Substitutions in a minibinder against a Frigoribacterium general stress protein

The target is a general stress protein from an unclassified Frigoribacterium: MTDTNDIKRISEVLDKGRIGILTTQGSSQHLVSRPLAIVDREFDGKVYFFTPDPSPKVDDVRAHPQVNVAVETGKGYLSLSGKATVVKDAELIDELWTTGAEAWFDQGRDDPTVALLEVDVETAEYWVSNEPKAVTLLKYAKAAITGGHPENIADTGTVRL

The starting design is a 63-residue minibinder: SDYVERDLRDRAFDFAMFLYARIRREFGDRLSEEEERAIAQEIVRPVRAILDLALREYRRAAQ

Modelled complex:
């Protein structure tokens, strides 16, 4: 079930910037992160990145689909957790194709190395930085005062604003 | 298919796309299609040149 206010908050952060830090699990217990350009489209529970295939991040995703996308913009912060899928569907690639991808891939959208990472967001948390500092601290302090676990905040994926 | 070469290409791609996303965030709605294409090329060109240099150095060291 998706709360309209939650979608609005997520969209507000994303609209101020389309750069995410994608974290994948590498082959050796290590988490690896890198900045990626998030494809510009209306947020509907999924975020997309273009990527070369083969590549280490694609290998990671195929072996360990669970990922996180962290976003920081002038509007706030997001933590998007979910499962990534490597997609090579020509119709979706054509629909999402960007000027940046066109500049990189020599054979255009038909270049055999083109792939999309599709992240199906399972949980999302956000922090809106335009709110007063006290509001942000109250969310933190309330958890500490009540003896609440930080895991409860992260595990619910529920927005507390 | 070499891991290091795939890693270098992957990092260069991500960096180029990151730079382009930064420019679009600042100026995107004020750019024509022609301007966007030109900017994308001017970002990609130097990043690919750096990638080519890195690949040549890696291959030399791997000999």
């Amino acid at each position: 079930m998706t709360d309209t206010n939650d979608i609005k908050r997520i969209s507000e952060v994303l609209d101020k910037g389309r750069i995410g830090i994608l974290t994948t699990q590498g082959s050796s217990q290590h988490l690896v992160s890198r900045p990626l350009a998030i494809v510009d489209r209306e947020f509907d529970g999924k975020v997309y990145f273009f990527t070369p295939d083969p590549s280490p991040k694609v290998d990671d995703v195929r072996a360990h689909p669970q990922v996180n996308v962290a976003v920081e913009t002038g509007k706030g912060y997001l933590s998007l957790s979910g499962k990534a899928t490597v997609v090579k569907d020509a119709e979706l690639i054509d629909e999402l194709w960007t000027t940046g991808a066109e500049a990189w891939f020599d054979q255009g959208r038909d270049d055999p190395t083109v792939a999309l990472l599709e992240v199906d967001v399972e949980t999302a948390e956000y922090w809106v930085s335009n709110e007063p500092k006290a509001v942000t601290l109250l969310k933190y302090a309330k958890a500490a005062i009540t003896g609440g676990h930080p895991e409860n905040i992260a595990d619910t994926g529920t927005v507390r604003l | 298919s070499d891991y290091v070469e795939r890693d270098l290409r992957d990092r260069a791609f991500d960096f180029a796309m990151f730079l382009y996303a930064r420019i679009r965030r600042e100026f995107g709605d004020r750019l024509s299609e022609e301007e966007e294409r030109a900017i994308a090329q001017e970002i990609v060109r130097p990043v690919r040149a750096i990638l080519d240099l890195a690949l040549r150095e890696y291959r030399r060291a791997a000999q």

The site on the target includes an aromatic patch of Phe50, Trp104 and Phe105, with Pro52 alongside, and a nonpolar surface formed by Ile19, Pro35 and Leu36. Target Thr99, Gly100 and Ala103 offer a helical face with small side chains, while Lys57 and Asp106 supply charges. The binder's first helix makes most of the contacts, and its second lies along target residues 99 to 106. All structures and outcomes here come from computation, with nothing measured at the bench.

Trial 1 makes Arg6Leu + Met17Leu + Arg24Glu in the binder's first helix. Arg6 rests on target Pro54 and forms a salt bridge with Asp59, Met17 lies against target Gly100, and Arg24 grazes target Asp40. The set is predicted to destabilize the complex severely. No reliable bound structure emerges, so the cause is open: the lost salt bridge, a branched leucine against the target backbone, or a new acid near target Asp40 could each contribute.

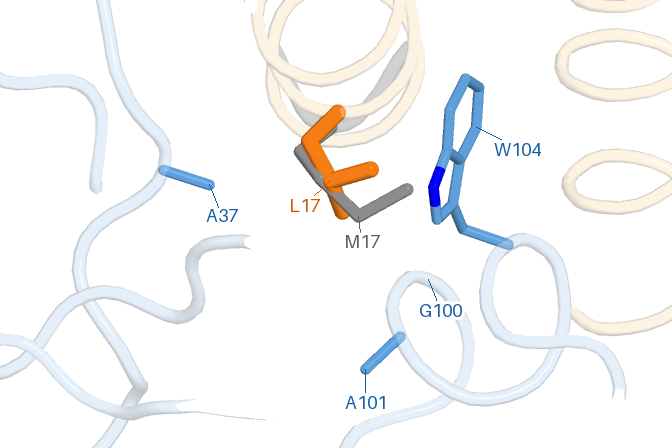
Met17Leu beside target Ala37, Gly100, Ala101 and Trp104, with the old side chain in gray, the new one in orange and target residues in blue. These views use one predicted model apiece and draw its polar contacts as dashes; the discussion ignores those that don't recur across predictions.

Trial 2 applies Ala12Gly + Arg25Val + Leu51Gln to the starting design. Binder Ala12 just reaches target Trp104, Leu51 presses on that ring from the second helix, and Arg25 meets target Lys16 and Gly17. These substitutions are expected to hurt badly, and the binder cannot be placed with confidence. Glycine may loosen the helix, and glutamine may be too polar a cover for the tryptophan.

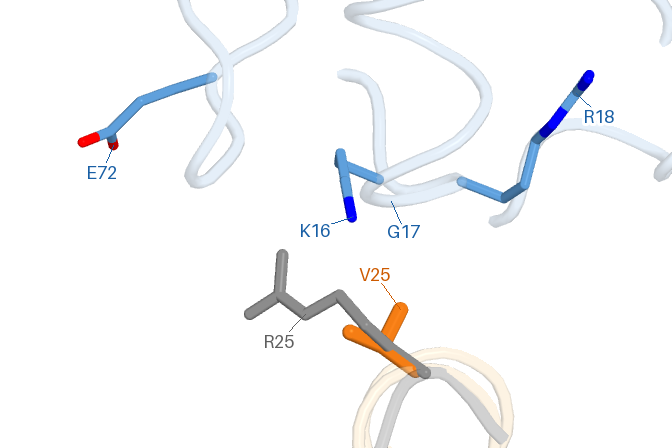
Arg25Val near target Lys16, Gly17, Arg18 and Glu72.

Trial 3 is Asp10Asn + Met17Tyr. Binder Asp10 lies along target Ser55, Pro56 and Lys57, pairing with the lysine's charge, while Met17 covers target Gly100. The prediction is a strongly destabilized complex with no dependable geometry. Asparagine keeps aspartate's shape but cannot form the salt bridge, and a tyrosine ring may not fit where flexible methionine does.

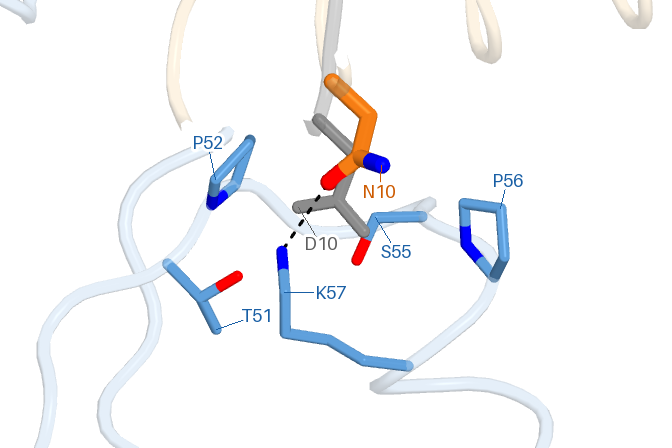
Asp10Asn with target Ser55, Pro56 and Lys57.

Trial 4 brings new aromatic side chains to the first helix through Asp7Phe + Phe18Trp + Arg25Tyr. Binder Asp7 touches target Pro56, Phe18 sits on target Ile19 and Pro35, and Arg25 adjoins target Lys16 and Gly17. The combination is expected to hurt. Its contacts are too uncertain to show why, though the added bulk may be hard to accommodate.

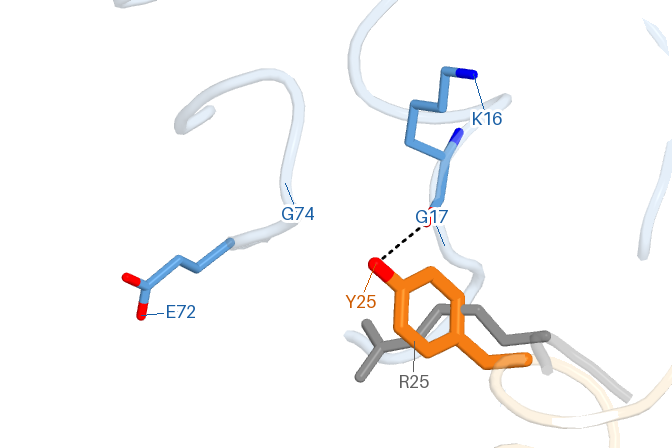
Arg25Tyr near target Lys16, Gly17, Glu72 and Gly74.

In trial 5, Asp14Gln + Arg25Lys replaces an aspartate that touches target Leu36 and forms a salt bridge with Lys57, along with the arginine beside target Lys16 and Gly17. Predicted stability is about the same, and the pair is not kept. Binder Gln14 hydrogen-bonds to target Lys57 and contacts Arg34 and Leu36. Binder Lys25 finds no lasting partner, while Gln41 now meets target Ala103. The gains and losses may simply cancel.

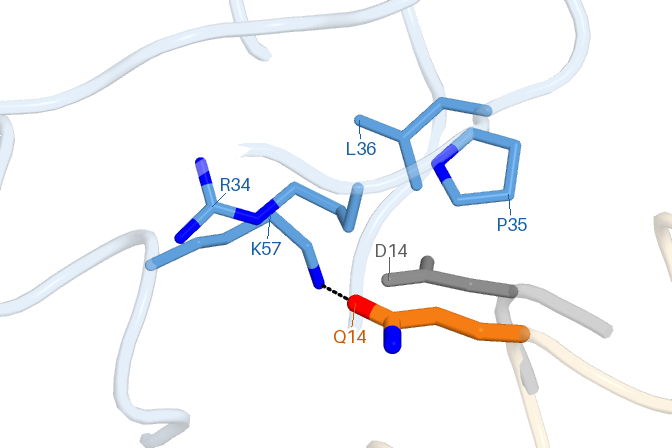
Asp14Gln among target Arg34, Pro35, Leu36 and Lys57.

Trial 6 combines Asp7Leu + Tyr20Phe + Arg48Lys. Binder Asp7 contacts target Pro56, and Tyr20 covers target Thr99 and Gly100. On the second helix, Arg48 leans on target Trp104, hydrogen-bonds to its backbone and forms a salt bridge with Asp106. The set is expected neither to help nor to hurt, so the starting design stays. Each new residue retains its predecessor's contacts, which probably explains the tolerance, and binder Gln41 again reaches target Ala103.

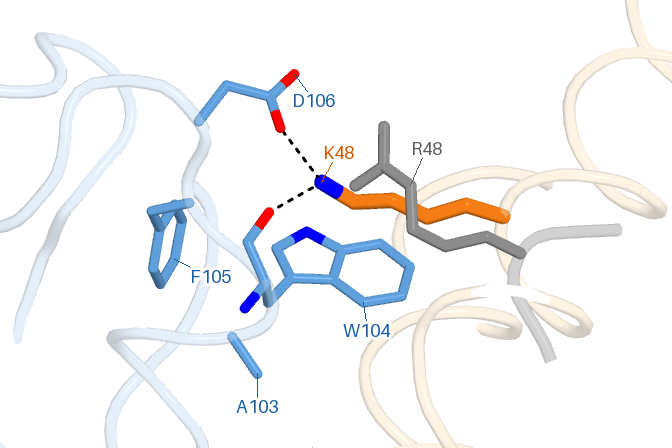
Arg48Lys beside target Ala103, Trp104, Phe105 and Asp106.

Trial 7 makes Arg6Trp + Phe13Ile + Arg25Ser. Binder Phe13 nestles among target Phe50, Thr51, Pro52, Trp104 and Phe105. Of the two arginines, the first meets target Pro54 and Asp59, and the second target Lys16 and Gly17. A large destabilization is predicted, with no clear binding arrangement. Isoleucine plausibly fills the aromatic patch less well than a flat ring, although losing the arginines could matter too.

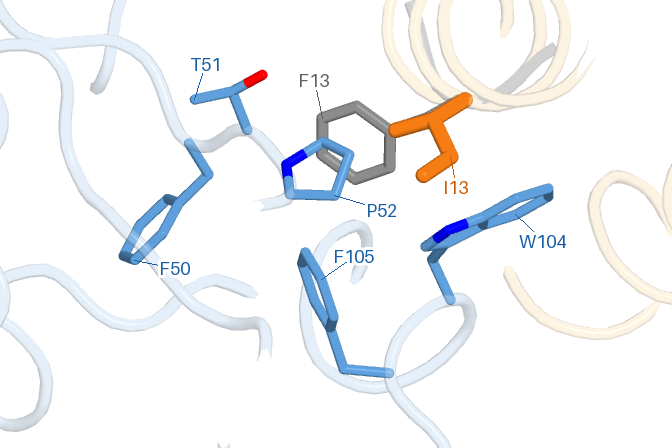
Phe13Ile among target Phe50, Thr51, Pro52, Trp104 and Phe105.

Trial 8, Ala12Glu + Asp14Ser + Arg48Leu, changes the alanine at the edge of target Trp104 and the residues paired with target Lys57 and Asp106. It is expected to hurt greatly. The binder's position is unresolved, but neither serine nor leucine can keep a salt bridge, and glutamate may sit poorly beside the tryptophan.

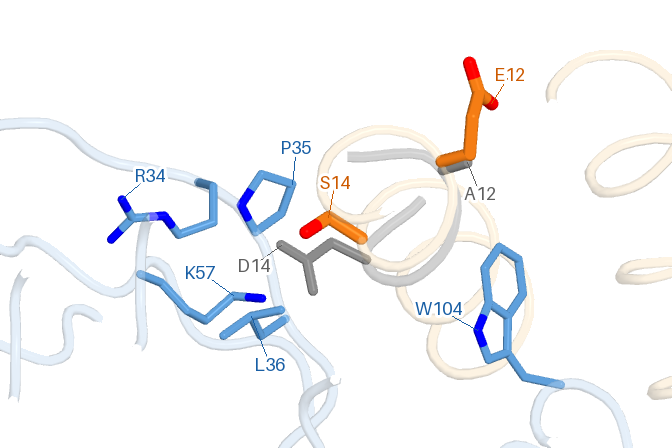
Asp14Ser and Ala12Glu with target Arg34, Pro35, Leu36, Lys57 and Trp104.

Trial 9 is Phe13Thr + Arg25Thr + Arg48Phe. The old residues meet, respectively, the target's aromatic patch, its Lys16 and Gly17, and its Trp104 and Asp106. Together the substitutions are predicted to destabilize the complex sharply, leaving no trustworthy contacts to inspect. Threonine is small and a poor helix former, and phenylalanine has no side-chain donor or charge, so both packing and polar bonds probably suffer.

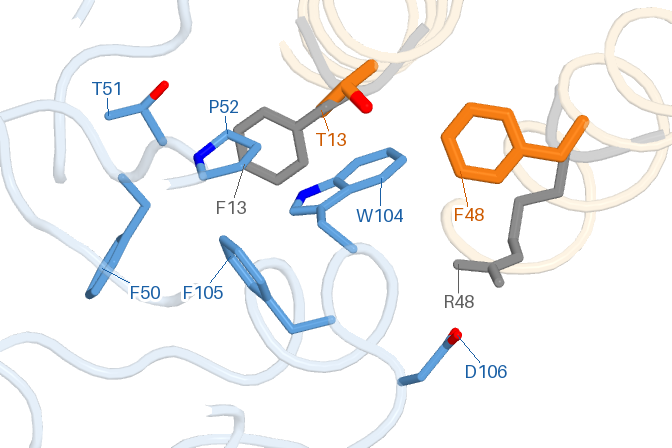
Phe13Thr and Arg48Phe with target Phe50, Pro52, Trp104, Phe105 and Asp106.

With Phe13Val + Phe18Met + Arg48Trp, trial 10 alters the ring in the aromatic patch, the ring on target Ile19 and Pro35, and the partner of target Asp106. This too is expected to hurt badly, and no convincing complex forms in the prediction. Every replacement of binder Phe13, and every uncharged replacement of Arg48, has accompanied a large loss. That suggests both matter, though neither is changed alone.

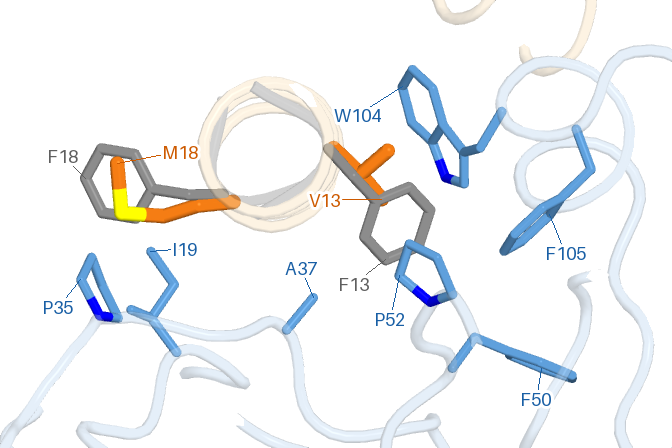
Phe13Val and Phe18Met with target Ile19, Pro35, Phe50, Trp104 and Phe105.

Trial 11 pairs Tyr20Phe + Val44Met. Binder Tyr20 lies over target Thr99 and Gly100, and Val44, on the second helix, touches target Ala103 and Trp104. The pair is predicted to stabilize the complex and gives the best design so far. Both positions keep their contacts, Met44 also reaches target Gly100, and binder Arg25 gains a salt bridge with target Glu72. Fuller nonpolar coverage of the target helix may be the reason. Tyr20Phe also appears in the neutral trial 6, but with other partners, so its share is unclear.

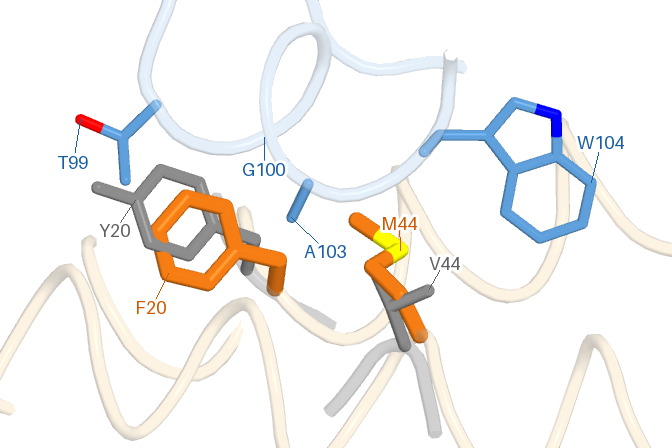
Val44Met and Tyr20Phe against target Thr99, Gly100, Ala103 and Trp104.

Trial 12 adds Met17Trp + Arg37Phe to that design, in which binder Met17 contacts target Gly100 and second-helix Arg37 contacts target Thr99. The additions are expected to hurt severely, and the binding mode becomes uncertain. Because glycine has no side chain, binder position 17 faces the target backbone directly, where a rigid indole may lack room. The change at 37 could also contribute.

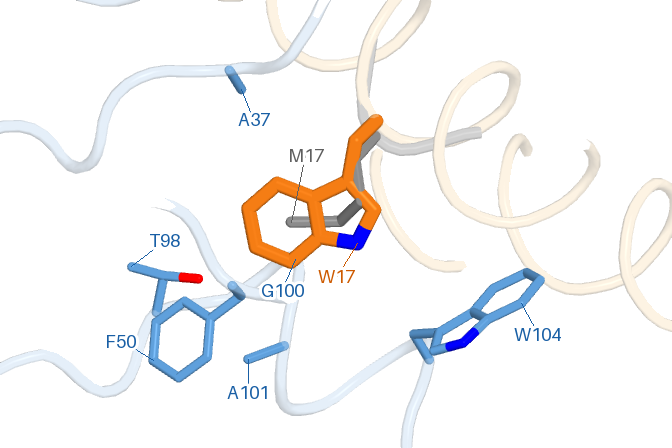
Met17Trp near target Ala37, Phe50, Gly100, Ala101 and Trp104.

Trial 13 makes Asp10Tyr + Phe18Val + Met44Ile. Binder Asp10 pairs with target Lys57 beside Ser55 and Pro56, Phe18 covers target Ile19 and Pro35, and Met44 spans target Gly100, Ala103 and Trp104. The complex is predicted to be greatly destabilized, with no well-defined interface. As in trial 3, the charge at position 10 is gone, and valine may also leave target Ile19 poorly covered.

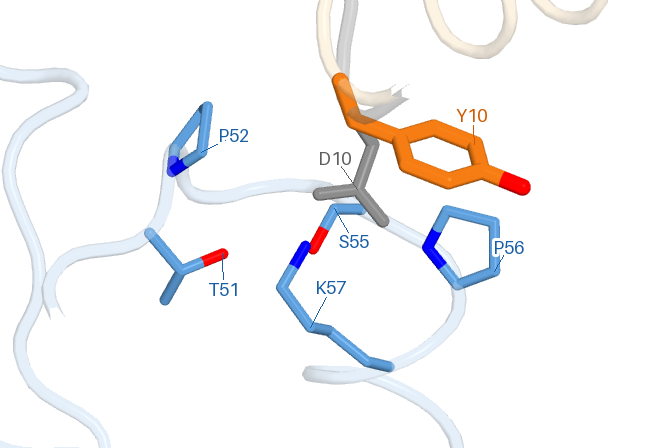
Asp10Tyr with target Ser55, Pro56 and Lys57.

Trial 14 is Phe18Tyr + Arg48Lys + Leu53Glu. Binder Phe18 rests on target Ile19 and Pro35, Arg48 engages target Trp104 and Asp106, and second-helix Leu53 has no persistent contact with the target. The set is expected to help, and all three are carried forward. Tyr18 preserves the ring's contacts. Lys48 keeps those of arginine and adds a hydrogen bond to the backbone of target Ala103. That bond may contribute, as might a more polar surface at binder Glu53, which stays off the interface. Arg48Lys brought no evident gain in trial 6, so the contacts explain this only in part.

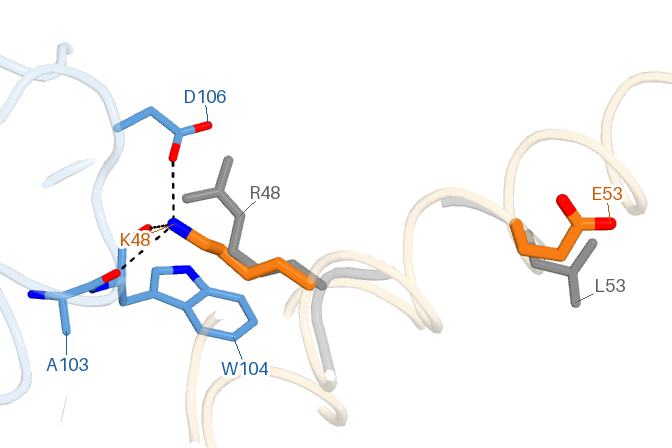
Arg48Lys and Leu53Glu shown with target Ala103, Trp104 and Asp106.

Trial 15 applies Arg6Leu + Asp14Asn + Met44Val. Binder Arg6 touches target Pro54 and pairs with Asp59, Asp14 touches target Leu36 and pairs with Lys57, and Met44 lies on target Gly100, Ala103 and Trp104. The changes are predicted to stabilize the complex, making this the best design so far. Leu6 stays on target Pro54, Asn14 keeps target Leu36 and hydrogen-bonds to Lys57, and the restored Val44 gives up target Gly100. Two salt bridges disappear, as do the contacts of binder Gln41 with target Ala103, binder Val47 with target Trp104, and binder Lys48 with the target Ala103 backbone. The contacts therefore do not explain the gain. It does suggest that those salt bridges are dispensable, and that Arg6Leu alone is unlikely to account for trial 1.

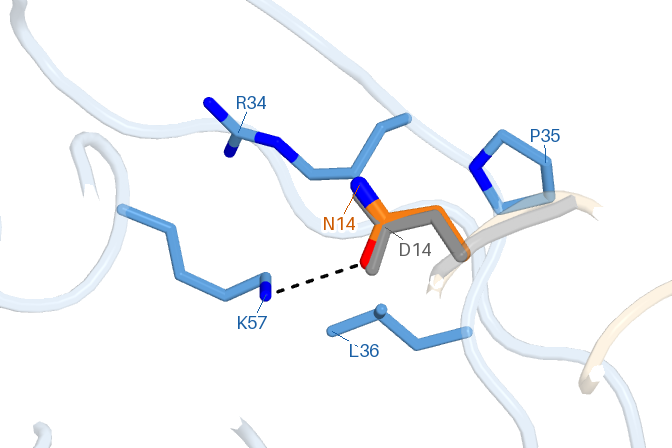
Asp14Asn among target Arg34, Pro35, Leu36 and Lys57.

Trial 16 makes Met17Asn + Arg25Glu + Arg30Gln. Binder Met17 sits on target Gly100, Arg25 now only brushes target Lys16, Ile19 and Glu72, and Arg30, in the loop, has no regular target partner. The set is expected to hurt and is not kept. Asn17 turns to target Leu36 and Ala37, hydrogen-bonding to the latter's backbone, while Glu25 skims target residues 16 to 19 and Gln30 stays clear. Binder Phe13, Ala21 and Arg37 pick up target Leu36, Ala37 and Thr99, respectively, but binder Leu51 leaves target Trp104. The new contacts may not repay the lost nonpolar cover on target Gly100 and Trp104.

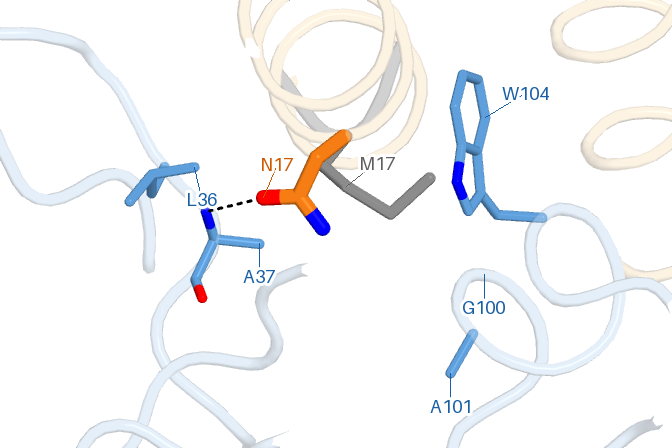
Met17Asn near target Leu36, Ala37, Gly100, Ala101 and Trp104.

The best design overall comes from trial 15. It carries Arg6Leu + Asp14Asn + Phe18Tyr + Tyr20Phe + Arg48Lys + Leu53Glu and is predicted to form a far more stable complex than the starting design, with a confidently modelled interface.

Its sequence is: SDYVELDLRDRAFNFAMYLFARIRREFGDRLSEEEERAIAQEIVRPVKAILDEALREYRRAAQ

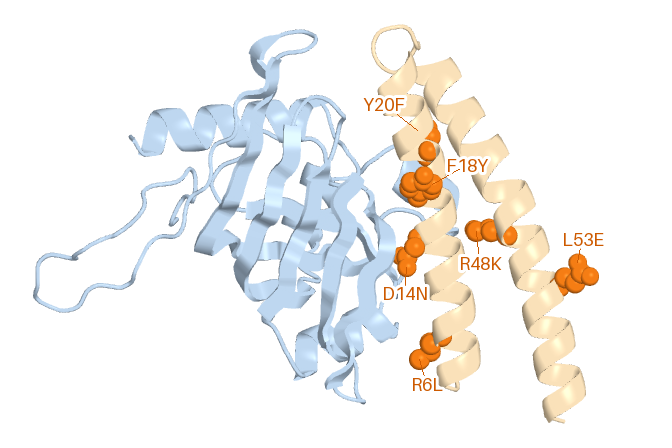
The whole final complex, with the target in pale blue, the binder in pale orange and side chains that differ from the start as orange spheres.

For this target, the predictions favor a binder with phenylalanine at position 13 in the aromatic patch and nonpolar residues at 12, 16, 44 and 51 around target Trp104. They favor flexible methionine at 17 and a ring at 20 over target Gly100, and phenylalanine or tyrosine at 18 on target Ile19 and Pro35. The favored charges are aspartate at 10 for target Lys57, and lysine or arginine at 48 for target Asp106 and the Trp104 backbone. Binder position 14 accepts a neutral amide that still bonds to target Lys57, position 6 accepts leucine, and 44 accepts valine or methionine. Since substitutions always come in groups, each preference is an inference. With that limit, the predictions argue against shrinking the rings at 13 and 18, removing the charges at 10 and 48, or putting a branched, aromatic or short polar side chain at 17.